The starting design is a nanobody (VHH) of 113 residues directed at a STAS domain-containing protein from Streptomyces.

Target sequence: MGTRIALSPGGRAATLTVDSDIDDRARPGIESAAARLPFTVRYLTLDLARVDFVDSSLLHVLRTVDLSVSGRGGLLRVRGLRPQPSRLLTLAADLWPEARWQAYAATAGSN

Starting nanobody sequence: QVQLQESGGGLVQPGGSLRLSCAASGTNIKLSIMGWYRQAPGKERELVASIASDILIKYAESVEGRFTISRDNVKNTLYLQMNSLKPEDTAMYYCRDYLRDSWGQGTQVTVSS

A model of the two together, with the target as the first chain:
Amino acid sequence: MGTRIALSPGGRAATLTVDSDIDDRARPGIESAAARLPFTVRYLTLDLARVDFVDSSLLHVLRTVDLSVSGRGGLLRVRGLRPQPSRLLTLAADLWPEARWQAYAATAGSN
Amino acid sequence: QVQLQESGGGLVQPGGSLRLSCAASGTNIKLSIMGWYRQAPGKERELVASIASDILIKYAESVEGRFTISRDNVKNTLYLQMNSLKPEDTAMYYCRDYLRDSWGQGTQVTVSS
């Protein structure tokens, strides 16, 4: 499928790698994978390095996954934003500056 | 290929109401970020409201409490309900699809005594 999970030794960190566009078809699989992560996972990376296109589904995915991880005291970060997904998060940060969109865009822009 | 067609503008007295519609084709507004902008004569185009979901909605301060943005995902149509209209709301109103960077041709709203 278009979403893969890798756990660190010890199970405290996980990476969800998405290999497809993020739209309404991809959203359930990504959210389900995040929801089924072991309780021990405190650091989640959403890896979008292979994602060329996203629609507003990315905003919904990030909100749902962040709520899940934050609810257990963990942290979510995004890695590997390509130009179009980066533009969408920048737009969201402009429109809703009180939300975490800028934080995701800033951390994903580092190599 | 994206087409956005606004309608519902007109002449209305202060305190009146209008409902603007934006019929979209070539795009799925459910999966986009949509917005309403307005431009009064001699002024820059400004954001009025934007929507990405039921909980991701933004209003300009000048219209909050009076205007409501909504959408019908089945009809693929964006709406702006404008209540308690003031002369300051007089402008050409434009529909925008942010993901497709597309604009409609606009509908005129005139609030005049």

All structures here are computed, and every effect on binding is a prediction drawn from them rather than a measurement. Residues are numbered sequentially along each chain, not by an antibody scheme.

The binder covers a largely hydrophobic patch of helices and adjoining loops. In CDR1, Leu31 lies against target Asp24 and Asp55 and hydrogen-bonds through its backbone to target Ser56, while Ile33 meets target Leu91 and Trp96. CDR2 gathers around target Leu59, Arg63, Leu95, Trp96 and Trp101. In CDR3, Tyr98 rests on target Leu91 and Leu95, and Leu99 on target Asp55 and Leu88.

All substitutions are in the binder. Each variant is built on and compared with the baseline, the best design up to that point.

## Variant 1: Leu31Ile/Ser32Met

Binder Leu31 contacts target Asp24, Asp55 and Ser56, and binder Ser32 only grazes that serine. With Leu31Ile/Ser32Met, predicted binding is far below the baseline.

Ile31 keeps only the contact with target Asp55, and Met32 adds little. Binder Lys30 gains a salt bridge to target Asp24, and binder Ile33 reaches target Leu88, but the backbone hydrogen bonds to target Ser56 are gone. Their loss may explain the drop, though either substitution could be responsible.

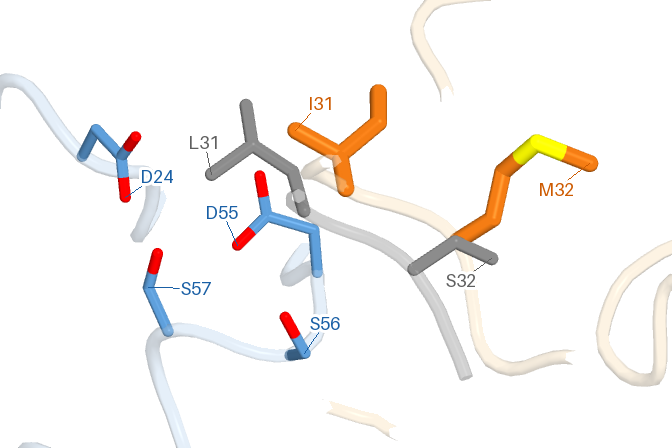
Leu31Ile/Ser32Met beside target Asp24, Asp55 and Ser56, with old side chains in gray, new ones in orange and target residues in blue. The close-ups each come from a single predicted structure, whose polar contacts are dashed; the text counts only contacts that most of the models share.

## Variant 2: Leu56Ile

Binder Leu56 sits among target Leu59, Trp96 and Trp101. The Leu56Ile change seems to hurt modelled binding badly.

Ile56 no longer reaches target Trp101, and binder Ile57 loses its backbone hydrogen bond to target Trp96. Isoleucine branches next to the backbone, which may unsettle CDR2 in this version of the loop.

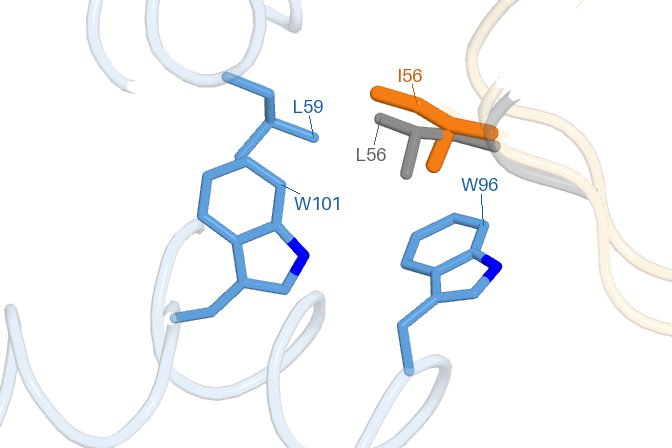
Leu56Ile with target Leu59, Trp96 and Trp101.

## Variant 3: Leu56Phe

The same leucine, which touches target Leu59 and both tryptophans, is replaced with an aromatic residue. Following Leu56Phe, the binder is predicted to bind about as strongly as before, and the baseline stands.

Phe56 keeps all of the leucine's partners and adds target His60. The site apparently accommodates a ring without rewarding the extra contact.

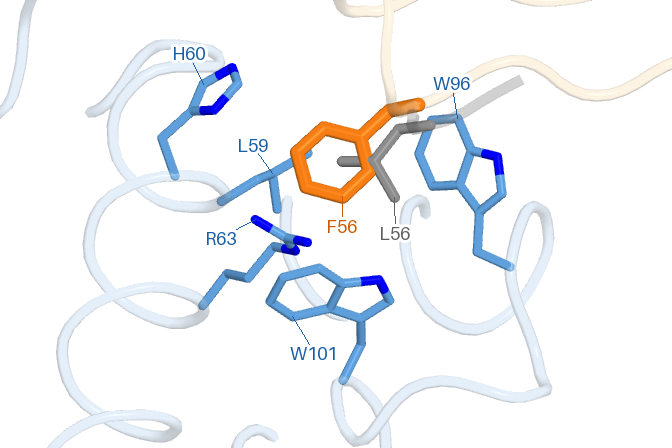
Leu56Phe with target Leu59, His60, Trp96 and Trp101.

## Variant 4: Leu56Ala/Tyr98Glu

Binder Leu56 spans target Leu59, Trp96 and Trp101, while binder Tyr98 covers target Leu91 and Leu95. Relative to the baseline, Leu56Ala/Tyr98Glu is predicted to strongly disfavor complex formation.

Ala56 retains only target Trp96, and Glu98 only target Leu91. Binder Ile55 picks up target Leu59 and His60. Placing a carboxylate against leucine is a plausible cost, but it cannot be separated from the shortening at position 56.

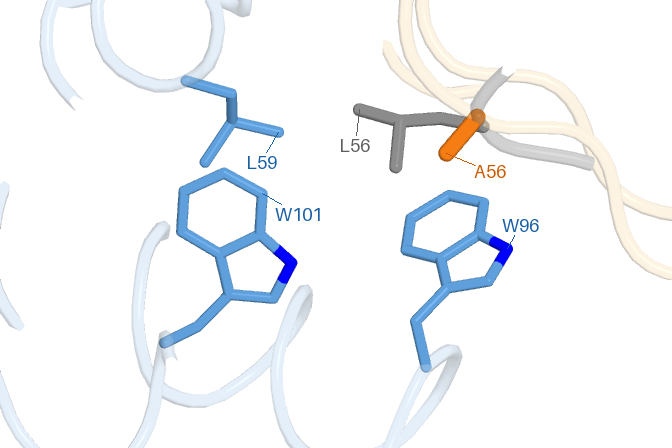
Leu56Ala with target Leu59, Trp96 and Trp101.

## Variant 5: Leu99Arg

Binder Leu99 nestles against target Asp55 and Leu88. The prediction is that Leu99Arg leaves the binder holding the target far less tightly.

The arginine cannot be placed with confidence, so no new contacts can be assigned. Although a pairing with target Asp55 is conceivable, a long, charged side chain probably fits this partly hydrophobic site poorly.

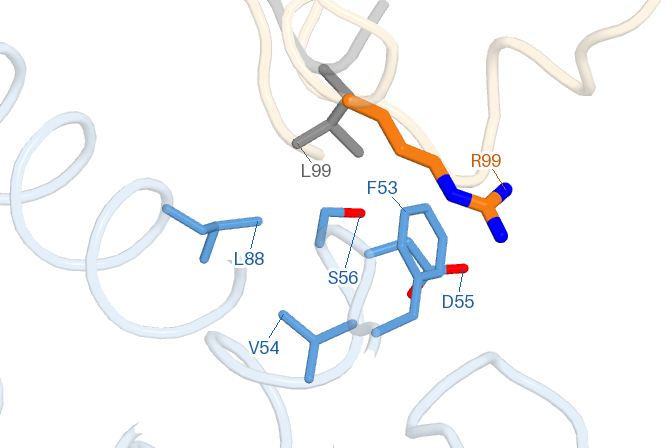
Leu99Arg near target Phe53, Asp55 and Leu88.

## Variant 6: Leu31Gly/Ile51Thr

Binder Leu31 leans on target Asp24 and Asp55 and bonds to target Ser56; binder Ile51 has no consistent partner on the target. Leu31Gly/Ile51Thr amounts to a predicted improvement and becomes the baseline.

Gly31 gives up the side-chain contacts but keeps the hydrogen bonds to target Ser56, and Thr51 brushes target Trp96. Binder Lys30 forms a salt bridge with target Asp24, while binder Lys58 and Leu99 gain target Trp96 and Phe53, respectively. The benefit may lie in these indirect adjustments, and neither substitution can be credited alone.

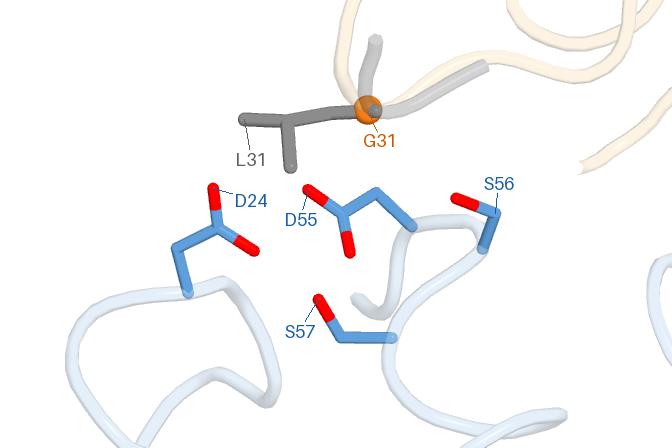
Leu31Gly beside target Asp24, Asp55 and Ser56.

## Variant 7: Ser53Gly/Leu56Gly

Binder Ser53 skims target His60, and binder Leu56 still occupies the site formed by target Leu59, Trp96 and Trp101. With Ser53Gly/Leu56Gly, predicted binding rises above the baseline, and both substitutions are carried forward.

The glycines themselves make almost no contact. Instead, binder Ile55 now lies against target Leu59, His60 and Trp96. Binder Lys58 loses its hydrogen bond to target Leu95 and its contact with target Trp96, and binder Tyr98 leaves target Leu95. The added flexibility may let CDR2 settle with Ile55 taking over the former leucine's role.

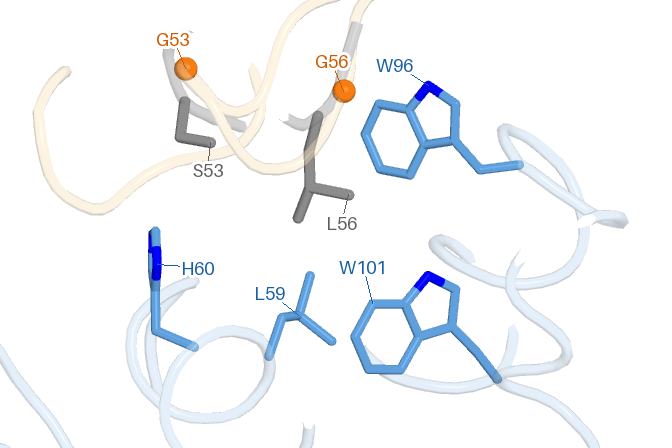
Ser53Gly/Leu56Gly with target Leu59, His60, Trp96 and Trp101.

## Variant 8: Ile57Leu/Leu99Gly

Binder Ile57 is in marginal contact with target Trp96, and binder Leu99 lies on target Asp55 and Leu88. The Ile57Leu/Leu99Gly change seems to do considerable harm to predicted binding.

Backbone hydrogen bonds appear from Leu57 to target Trp96 and from Gly99 to target Gln84. However, the packing at position 99 disappears, as do the binder Lys30 salt bridge and the contact of binder Ile55 with target Trp96. The new bonds probably cannot offset these losses.

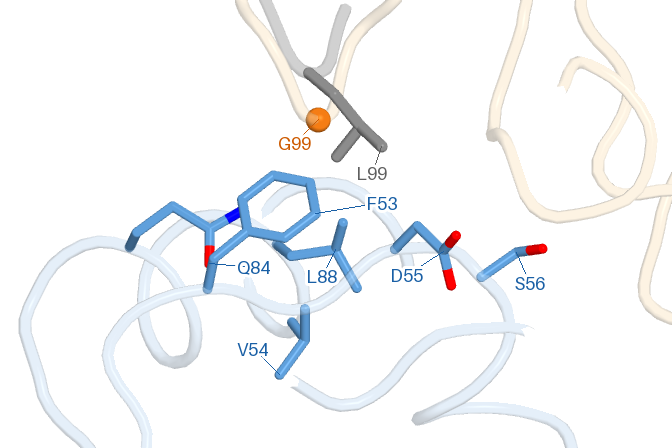
Leu99Gly near target Asp55, Gln84 and Leu88.

## Variant 9: Gly56Ile

Binder Gly56 makes only a glancing contact with target Trp96. Following Gly56Ile, the binder is expected to bind about as strongly as before, so glycine stays.

Ile56 contacts target Leu59, His60, Trp96 and Trp101, while binder Ile55 trades target Leu59 and His60 for Arg63. The two isoleucines seem to compete for one site, giving little net gain. Ile56 is costly in variant 2 but neutral here, against a different baseline, which suggests that its effect depends on the surrounding loop.

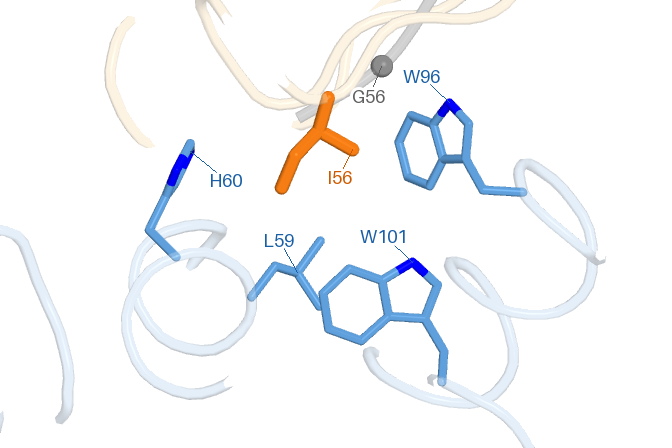
Gly56Ile with target Leu59, His60, Trp96 and Trp101.

## Variant 10: Thr51Val/Ala52Trp

Binder Thr51 lightly touches target Trp96, and binder Ala52 sits directly against it. Relative to the baseline, Thr51Val/Ala52Trp appears to make modelled complex formation much less favorable.

Trp52 spreads across target Leu91, Ala92, Leu95 and Trp96. Val51 has no lasting contact, and binder Ser50 parts from target Leu95. The bulky indole may prop CDR2 away from its preferred seat, although the loss of the threonine hydroxyl could also matter.

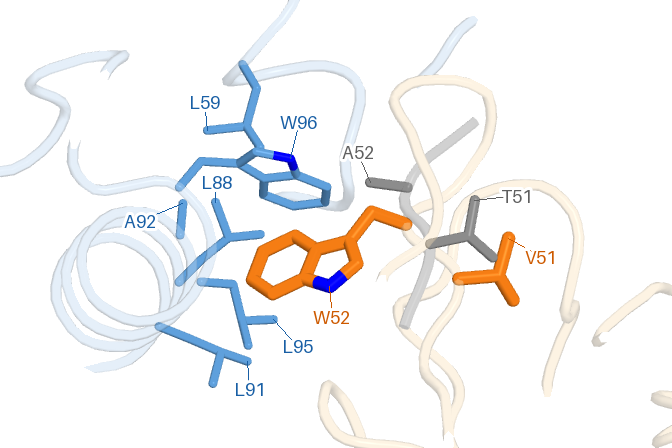
Thr51Val/Ala52Trp with target Leu91, Ala92, Leu95 and Trp96.

## Variant 11: Lys58Arg

Binder Lys58 lies along target Leu95. In the prediction, Lys58Arg leaves the binder holding the target about as tightly, and the lysine is retained.

Arg58 preserves the packing and adds a hydrogen bond to the backbone of target Leu95. Either long, basic side chain seems adequate here.

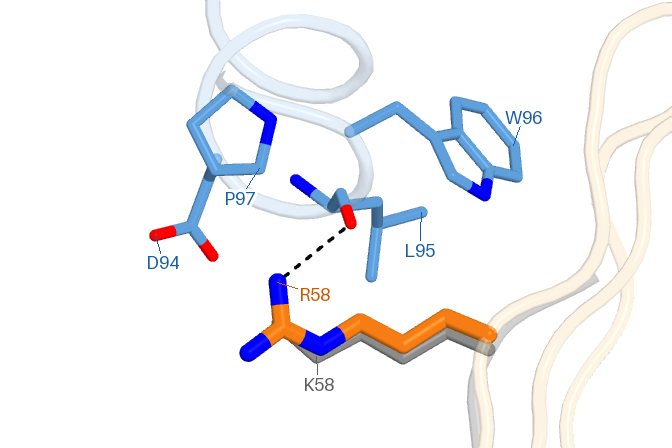
Lys58Arg with target Asp94, Leu95 and Trp96.

## Variant 12: Ser50Glu/Ile55Val

Binder Ser50 touches target Leu95, and binder Ile55 covers target Leu59, His60 and Trp96. Ser50Glu/Ile55Val comes out as a large predicted setback.

Neither new residue has a reliable modelled position, so contacts offer no explanation. A charge beside target Leu95 and a shorter side chain at binder position 55 are both possible causes.

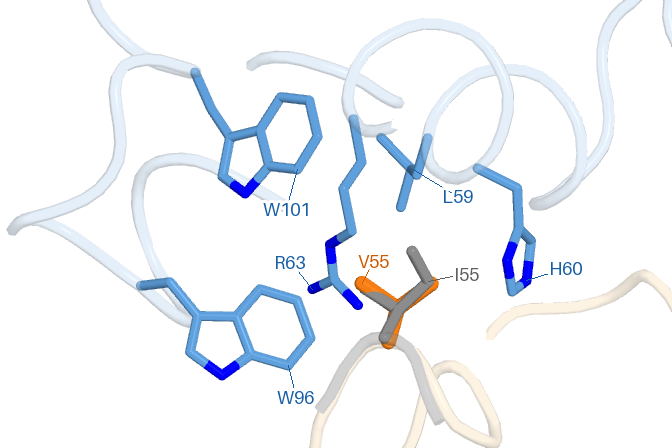
Ile55Val near target Leu59, His60 and Trp96.

## Variant 13: Leu99Trp

Binder Leu99 fits against target Asp55 and Leu88. With Leu99Trp, computed binding falls well below the baseline.

Trp99 keeps target Asp55 but misses Leu88, and binder Ile55 loses target Trp96. Together with the arginine and glycine variants, this suggests that the site favors a nonpolar side chain of about leucine's size.

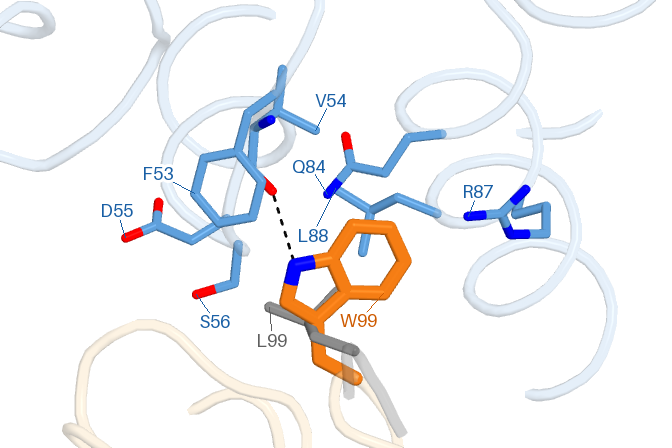
Leu99Trp near target Phe53, Asp55 and Leu88.

## Variant 14: Ala52Val

The methyl group of binder Ala52 abuts target Trp96. The Ala52Val change seems to hurt predicted binding severely.

Val52 adds target Leu59, and binder Lys58 and Tyr98 regain target Trp96 and Leu95, respectively. Binder Ile55, however, loses target Trp96. This single substitution suggests that even modest extra bulk at position 52 disturbs the fit of CDR2.

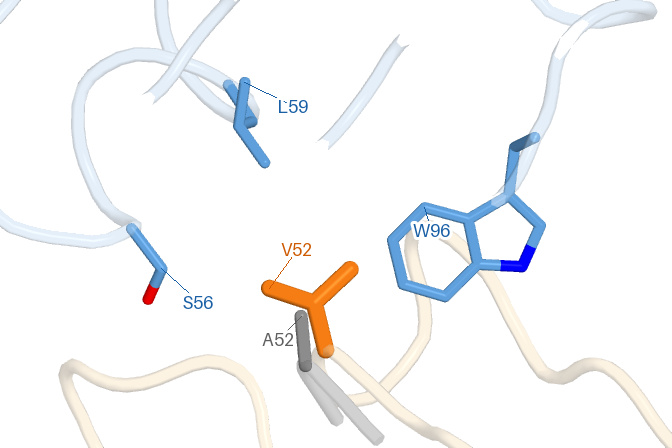
Ala52Val with target Ser56, Leu59 and Trp96.

## Variant 15: Ala52Ile/Ile55Asp

Binder Ala52 and Ile55 both touch target Trp96, and Ile55 also meets target Leu59 and His60. Following Ala52Ile/Ile55Asp, the binder is predicted to bind much more weakly.

Ile52 contacts target Leu95 and Trp96. Asp55 of the binder hydrogen-bonds to target His60 and forms a salt bridge with target Arg63, but abandons target Leu59 and Trp96. Lost hydrophobic cover, crowding at position 52, or both may outweigh the polar gains.

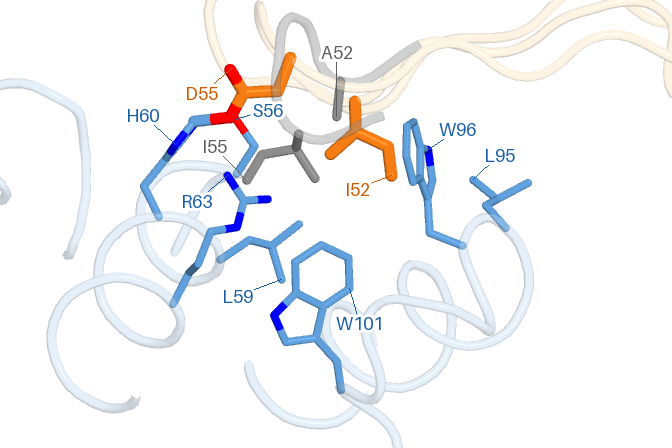
Ala52Ile/Ile55Asp with target Leu59, His60, Arg63, Leu95 and Trp96.

## Variant 16: Gly31Leu

Binder Gly31 engages target Ser56 through backbone hydrogen bonds alone. Relative to the baseline, Gly31Leu is predicted to favor complex formation, and it is kept.

The restored leucine preserves those bonds and again covers target Asp24 and Asp55, while the salt bridge from binder Lys30 to target Asp24 is lost. Leucine's packing thus seems worth more than that ion pair. The gain in variant 6 may therefore have come from Ile51Thr, although that substitution is never tested alone.

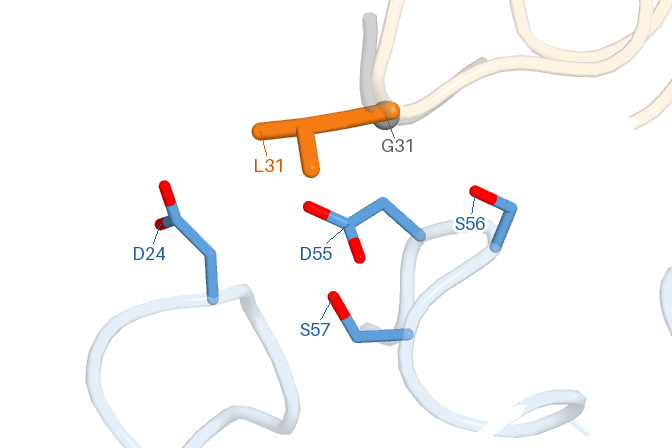
Gly31Leu beside target Asp24, Asp55 and Ser56.

## Final design

The best design overall is variant 16, which differs from the start by Ile51Thr/Ser53Gly/Leu56Gly. It is predicted to bind far better than the starting nanobody, and its interface is modelled with confidence.

Final nanobody sequence: QVQLQESGGGLVQPGGSLRLSCAASGTNIKLSIMGWYRQAPGKERELVASTAGDIGIKYAESVEGRFTISRDNVKNTLYLQMNSLKPEDTAMYYCRDYLRDSWGQGTQVTVSS

In this complex, binder Ile55 contacts target Leu59, His60, Trp96 and Trp101. Beside it, binder Asp54 forms a salt bridge and a backbone hydrogen bond with target Arg63.

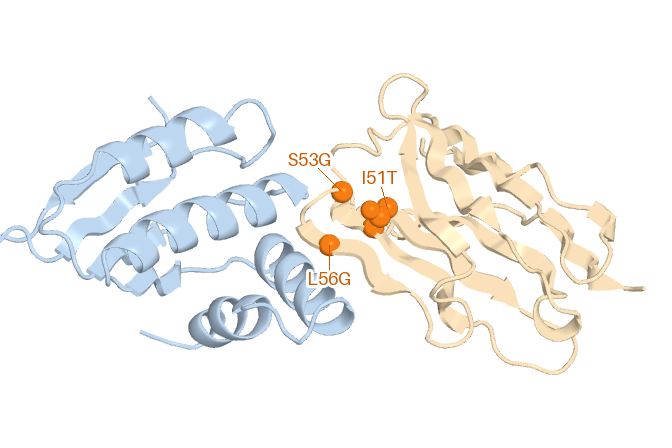
The whole final complex, with the target in pale blue, the binder in pale orange and side chains that differ from the start as orange spheres.

## What the target wants from a binder

The predictions favor well-fitted hydrophobic cover of the patch around target Leu59, Trp96 and Trp101. Binder Ile55 supplies it in a CDR2 that carries Thr51 and glycines at 53 and 56, and a large side chain at 56 then appears unnecessary. Binder position 52, against target Trp96, should stay as small as alanine.

On the other side of the site, the predictions favor leucine at binder position 31, with its backbone bonded to target Ser56, and leucine at 99, near target Phe53 and Asp55. Binder Ile33 and Tyr98 cover target Leu91, and binder Ser50 with either lysine or arginine at 58 flanks target Leu95. Binder Asp54 provides a charge partner for target Arg63.

The predictions argue against added bulk at binder position 52 and against charged or much larger residues at 99. With less certainty, because they occur only in paired substitutions, they also disfavor glycine at 99, a shorter residue at 55 and acidic residues at 50, 55 or 98. Extra contacts or salt bridges do not reliably improve predicted binding, particularly when they displace existing hydrophobic packing.